# Substitutions in a minibinder against an Amycolatopsis DUF3558 protein

The starting design was a 68-residue helical minibinder that lay with its third helix across a sheet of the target, a DUF3558 domain-containing protein from Amycolatopsis. All structures and effects described here were computed, and none came from measurement.

Target sequence: MAAADVLKSMDACTVLNQLLAGQGFDQGERKTTRNECVATKLDYGGLGIALDPVQNLAELQAQLPGTTGLQISGRKALMGQPSGPGSCEVGLEVDEHARAVVIASISRSDLRDQVCTAAQELATKLEPVLPRG

Starting binder sequence: NLFIKILRIIKRVFEKQGLKNETFFKMVLIKVLRRVKDQEMDEEELESLIEKVVAEEEIERSFEKRRQ

Structure prediction before any mutation:
């Protein structure tokens, strides 16, 4: 089964809620027909994932200029800050036409310098459940 | 007046975070008003709720921008 097809069979909110279990987040809820999920925690901020079976990392780099390359557990990834210093986005390669994206947004001023670390930590938890070639 | 208090706190949160988008402000306001309901909330509780809503809306808007 192709990696994009496996990604389509996954539910972003089921995955996100499992990855955040026991950490005090409100249950993530699907707000659109897209395979995306956002969960929030009072006095912290929010974390979200998007499982995208049609777009790749090159398209992410075009959509968010200024991203930098990195690896998450050996998987190719890009990282950038879409809305300035309070949010951070990590894209993980799934296939030449598929990606997963993690976003963190931290509203507490004393924690905001950790927003990209938070995105990378969630991406590290997400990486092993993503399909590989 | 609760409405004026909410507006003042949203403005303060936006200034602290450097947010200036008017549409974003309106969406945050709508979401906050829906969530306040009948509860009495002091300013600390309202600010915490507003910050949570801002984080949620930032993430949702980023997802929309990625799905042309």
């Amino acid at each position: 089964m192709a990696a994009a097809d496996v990604l389509k069979s996954m539910d972003a909110c089921t995955v996100l809620n499992q990855l955040l279990a026991g950490q005090g987040f409100d249950q993530g809820e699907r707000k659109t027909t897209r395979n995306e999920c956002v969960a929030t925690k009072l006095d912290y901020g929010g974390l979200g994932i998007a499982l995208d079976p049609v777009q790749n990392l090159a398209e992410l780099q075009a959509q968010l200029p200024g991203t930098t390359g990195l690896q998450i557990s050996g998987r190719k990834a890009l990282m950038g800050q879409p809305s300035g210093p309070g949010s951070c986005e990590v894209g993980l390669e799934v296939d030449e036409h598929a990606r997963a994206v993690v976003i963190a947004s931290i509203s507490r001023s004393d924690l905001r310098d950790q927003v990209c670390t938070a995105a990378q930590e969630l991406a590290t938890k997400l990486e092993p459940v993503l399909p590989r070639g | 007046n609760l409405f004026i208090k909410i507006l003042r706190i949203i403005k303060r949160v936006f200034e602290k975070q450097g947010l200036k988008n008017e549409t974003f402000f309106k969406m945050v306001l709508i979401k906050v008003l829906r969530r306040v309901k009948d509860q009495e909330m002091d300013e600390e509780e309202l600010e915490s709720l507003i910050e949570k809503v801002v984080a949620e809306e930032e993430i949702e808007r980023s997802f929309e921008k990625r799905r042309q």

The binder's Ile59 rested on the target's Val38, Gly46, Leu47, Ile103 and Ser105. A helical turn later, its Phe63 covered target Glu36, Val38, Gly48, Ile49, Ala50 and Ile103. Salt bridges joined binder Lys52 to target Asp26, binder Glu56 and Glu60 to target Lys31, and binder Arg66 to target Glu89. Each mutant was made from and compared with the baseline, the best design up to that point.

## Lys52Met + Glu56Ser + Phe63Arg

In the model, Lys52Met + Glu56Ser + Phe63Arg made the binder far less sticky toward the target. Met52 and Ser56 gave up the salt bridges to target Asp26 and Lys31. Arg63 left the phenylalanine's largely nonpolar patch and paired with target Glu36 and Glu89, but came near target Arg34 and Arg99. Any of these changes could have contributed.

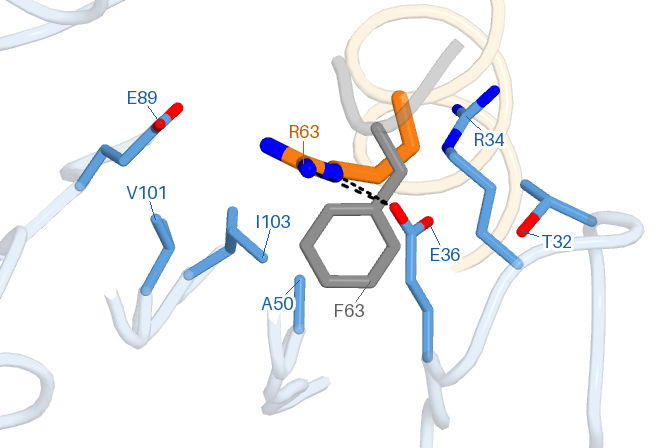
Phe63Arg amid target Arg34, Glu36, Glu89 and Ile103, with the old side chain gray, the new one orange and target residues blue. Only one of the repeated predictions is pictured each time, with dashes for its possible hydrogen bonds; the text goes by what most predictions agree on, which may be fewer bonds.

## Lys52Arg

With Lys52Arg in place, predicted binding fell. Arginine kept the salt bridge to target Asp26 and still lay against target Thr40 and Leu42, so the contacts did not explain the loss.

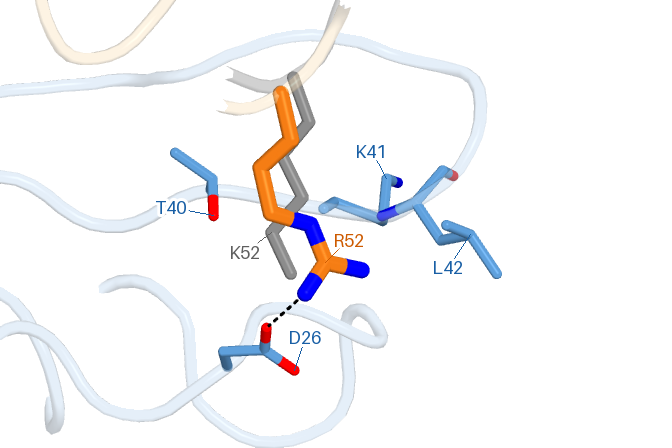
Lys52Arg with target Asp26, Thr40, Lys41 and Leu42.

## Glu60Leu + Ser62Phe + Arg67Asn

Glu60Leu + Ser62Phe + Arg67Asn was expected to make binding stronger. Leu60 traded a salt bridge with target Lys31 for close contact with that residue and Val38. Where serine had hardly reached the target, Phe62 met its Pro82, Ser83, Ser87 and Ile103. Asn67 removed a positive charge beside target Arg34 and hydrogen-bonded to target Gln55. More buried surface and less repulsion may both have helped. This mutant became the baseline.

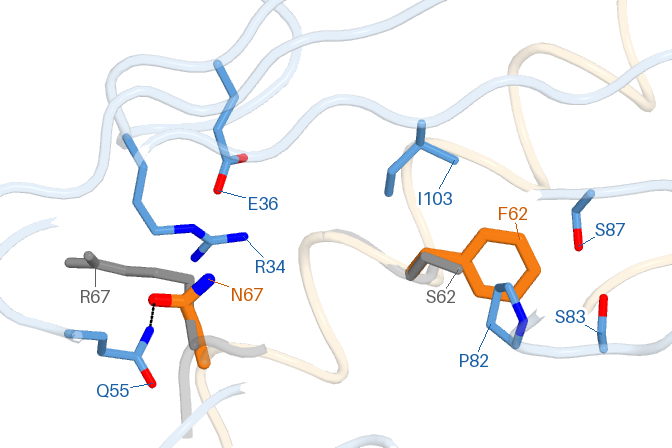
Arg67Asn and Ser62Phe with target Arg34, Gln55, Pro82, Ser83 and Ile103.

## Ser48His + Glu51Ser + Ile59Asn

In the Ser48His + Glu51Ser + Ile59Asn mutant, the predicted bond with the target was much weaker, and the binder could not be placed reliably. Ser48 had hydrogen-bonded to target Asp43, while Glu51 had only grazed target Ser107. Putting polar asparagine on the nonpolar surface under Ile59 was a plausible cause, though it was not tested alone.

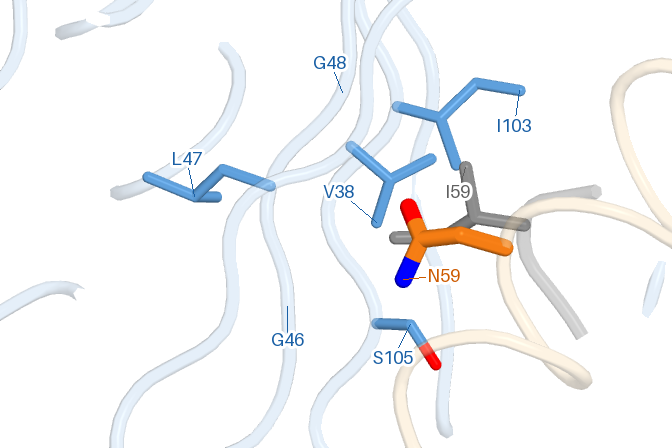
Ile59Asn with target Val38, Gly46, Leu47, Ile103 and Ser105.

## Leu60Val + Phe62Met + Arg66Glu

Modelling suggested that Leu60Val + Phe62Met + Arg66Glu had little effect on recognition of the target. Val60 lost touch with target Val38, and Met62 with target Pro82. Glu66 faced target Glu89 with a like charge, but kept the backbone hydrogen bonds to target Gln55 and Gln63. The old salt bridge may have been dispensable, or its loss offset. The baseline stayed.

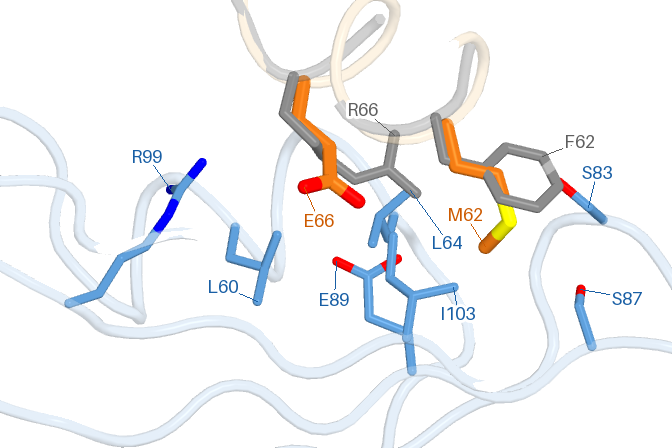
Arg66Glu and Phe62Met with target Leu60, Ser83, Glu89, Arg99 and Ile103.

## Glu58Thr

Glu58Thr produced tighter predicted binding. Threonine gave up glutamate's hydrogen bond to target Ser105 and only brushed that residue and Ser87. Elsewhere, binder Gln17 gained a backbone hydrogen bond to target Arg112, and binder Lys52 a hydrogen bond to target Thr40. The shorter, uncharged side chain perhaps let the binder settle differently. The substitution was carried forward.

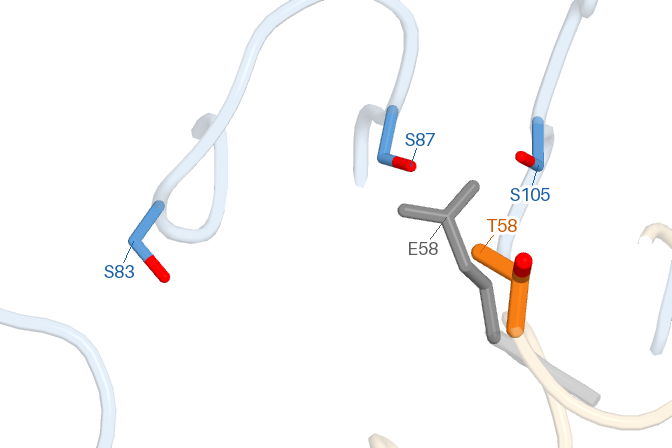
Glu58Thr with target Ser83, Ser87 and Ser105.

## Phe62Tyr + Phe63Trp + Arg66Lys

Phe62Tyr + Phe63Trp + Arg66Lys left the modelled binder less sticky toward the target. Tyr62 added a hydrogen bond to target Glu89, and Trp63 covered the same residues as phenylalanine. Lys66 kept the bridge to target Glu89, but lost the backbone hydrogen bond to target Gln55 and approached target Arg99. The contacts did not single out a cause.

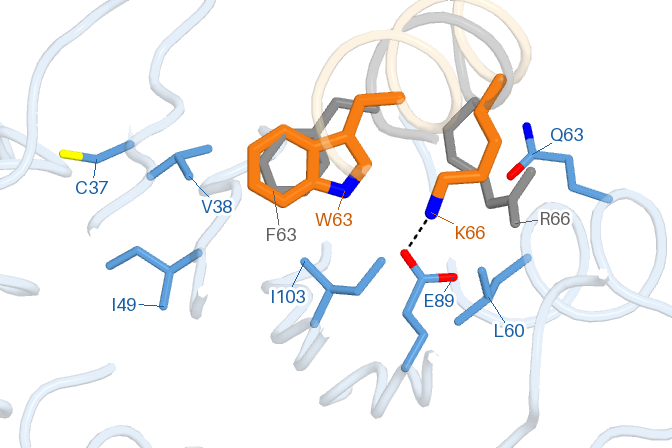
Phe63Trp and Arg66Lys with target Val38, Ile49, Gln63, Glu89 and Ile103.

## Gln17Met

Computed binding dropped with Gln17Met. This first-helix position still touched target Ser107, but its backbone hydrogen bond to target Arg112 disappeared, as did the bond from binder Lys52 to target Thr40. Those losses, with little in return, may account for the drop.

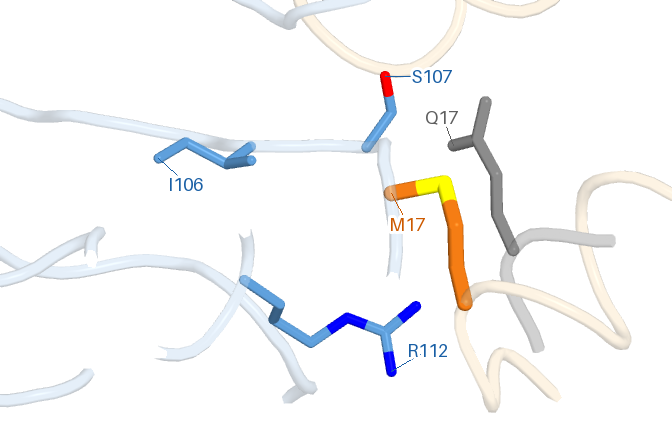
Gln17Met with target Ile106, Ser107 and Arg112.

## Glu56Lys

Glu56Lys was expected to weaken binding. The glutamate had made only light contact with target Lys31, Val38 and Thr40 in this baseline. Lysine formed a salt bridge with target Glu29 but put a positive charge beside target Lys31, which probably helped outweigh the new pairing.

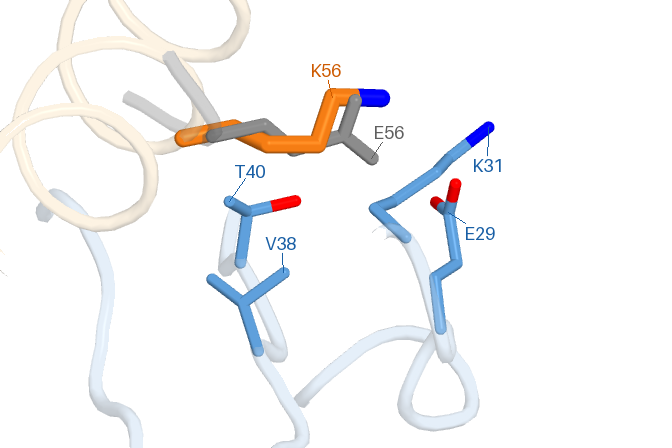
Glu56Lys with target Glu29, Lys31, Val38 and Thr40.

## Ser48Leu + Ile59Trp + Arg66His

The modelled bond with the target was far weaker in Ser48Leu + Ile59Trp + Arg66His than in the baseline. Leu48 stayed against target Leu42, and Trp59 added target Gly48 to isoleucine's contacts. His66 exchanged the salt bridge with target Glu89 for a hydrogen bond and lost its backbone bond to target Gln63. Binder Lys52 also parted from target Asp26. Tryptophan may have been too bulky to let the helix sit as before.

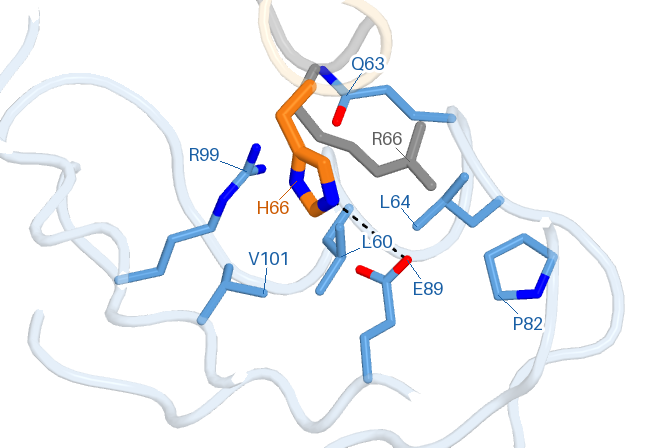
Arg66His with target Gln63, Leu64, Glu89 and Val101.

## Lys52Arg + Glu56Asp + Phe63Tyr

The model suggested that Lys52Arg + Glu56Asp + Phe63Tyr severely hindered recognition, and it gave no dependable arrangement of the complex. Arg52 had already been unfavorable alone. Asp56 shortened the acid near target Lys31, and Tyr63 brought a hydroxyl to a largely nonpolar site, so even conservative changes may have added up.

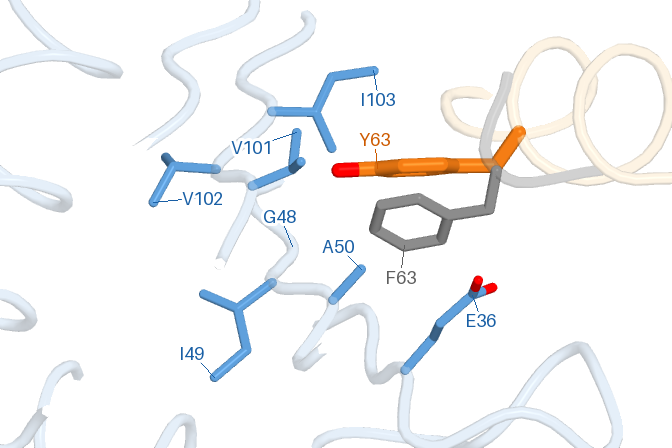
Phe63Tyr with target Glu36, Gly48, Ile49, Ala50 and Ile103.

## Phe63Asp

Phe63Asp gave much weaker predicted binding. Aspartate lost the ring's contacts with target Val38, Gly48, Ile49, Ala50 and Ile103, and sat beside the like-charged target Glu36. It bridged to target Arg34, but binder Glu64 lost its own bridge there. This lone substitution pointed to nonpolar coverage of the sheet as a mainstay of the interface.

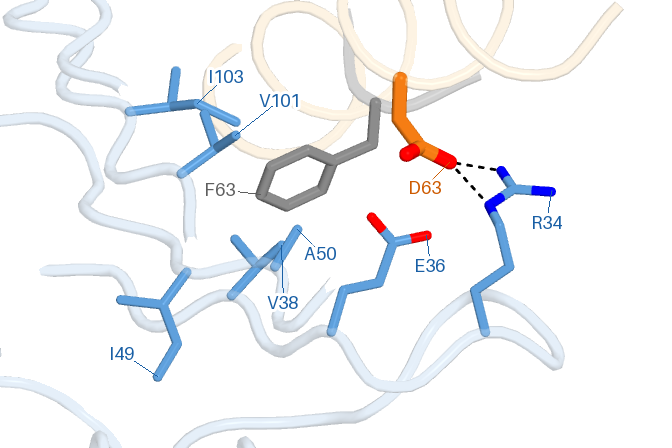
Phe63Asp with target Arg34, Glu36, Val38, Ala50 and Ile103.

## Lys16Glu + Gln17Met + Leu49Gln

Lys16Glu + Gln17Met + Leu49Gln made the binder stickier toward the target in the model. Neither Lys16 nor Leu49 had held a steady contact. Glu16 now formed a salt bridge with target Arg112, Met17 lay against target Gly86 and Ser107, and Gln49 skimmed target Leu42. Binder Gly18 and Glu51 gained backbone hydrogen bonds to target Ser83 and Ser107, respectively. Since Gln17Met alone had been unfavorable, the gain apparently depended on its companions, perhaps because Glu16 restored a hold on target Arg112. All three were carried forward.

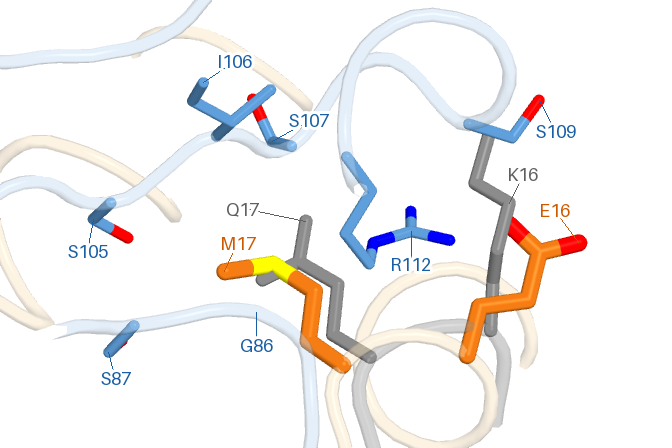
Gln17Met and Lys16Glu with target Gly86, Ser107 and Arg112, the old binder laid onto the new pose.

## Ala55Leu + Glu56Arg + Ile59Asn

With Ala55Leu + Glu56Arg + Ile59Asn, predicted binding fell steeply, and no trustworthy binding mode emerged. Ala55 had sat against target Gly45, possibly leaving little room for leucine. Arg56 reversed a charge that had paired with target Lys31, and Asn59 again made a central nonpolar position polar. Their separate effects were unresolved.

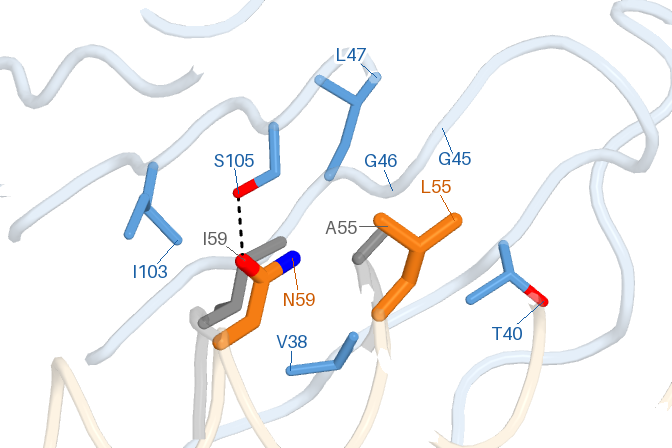
Ile59Asn and Ala55Leu with target Val38, Gly45, Gly46 and Ile103.

## Lys65Glu

Lys65Glu was expected to make binding neither stronger nor weaker. Neither side chain at this third-helix position steadily touched the target, which probably explains why reversing the charge mattered little. The baseline was kept.

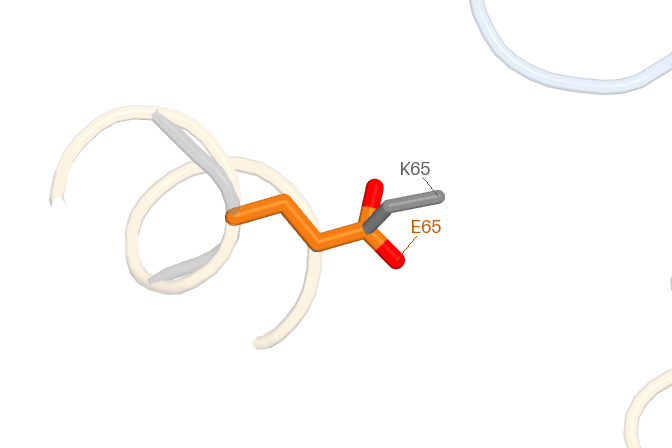
Lys65Glu, with no target residue close enough to be drawn.

## Thr23Lys

In the Thr23Lys mutant, the computed bond was about as strong as in the baseline. This second-helix position stayed clear of the target with either side chain, and the substitution was not adopted.

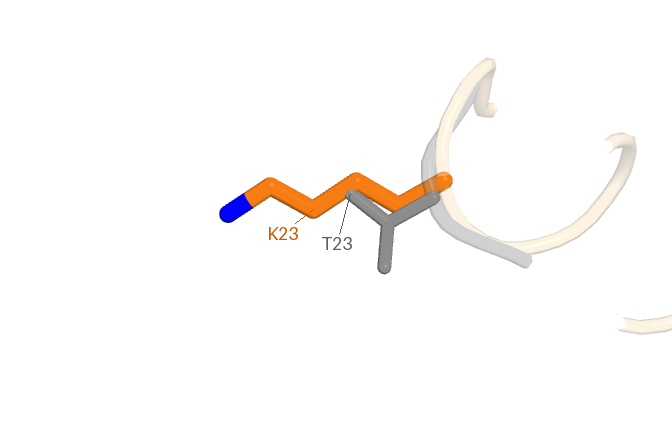
Thr23Lys, with no target residue near enough to be drawn.

## The final design

The best design combined Lys16Glu + Gln17Met + Leu49Gln + Glu58Thr + Glu60Leu + Ser62Phe + Arg67Asn. It was predicted to bind far better than the starting design, with a confidently modelled interface.

Final binder sequence: NLFIKILRIIKRVFEEMGLKNETFFKMVLIKVLRRVKDQEMDEEELESQIEKVVAEETILRFFEKRNQ

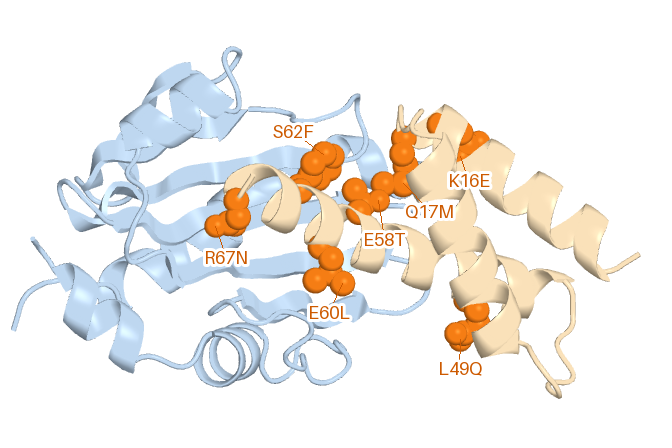
The whole final complex, with the target pale blue, the binder pale orange and side chains that differ from the start as orange spheres.

## What this target wants from a binder

The predictions favored a nonpolar center, with binder Ile59 and Phe63 covering the sheet around target Val38 and Ile103. Every mutant that put a polar, charged or bulkier residue at either position fared worse, although only Phe63Asp was tested alone. Binder Leu60 and Phe62 widened this contact, and valine and methionine there were tolerated in one combination. Threonine was preferred to glutamate at binder position 58.

Around the edge, the predictions favored lysine over arginine at binder position 52, opposite target Asp26, and glutamate over lysine at 56, near target Lys31. Acidic Glu16 facing target Arg112 and neutral Asn67 beside target Arg34 each belonged to an improved combination, and binder Met17 appeared only in such company among the gains. The models argued against stripping the sheet of its nonpolar cover or adding positive charge near target Lys31 and Arg34, and new salt bridges did not make up for either. Charge changes at binder positions 23 and 65, outside the interface, made little predicted difference.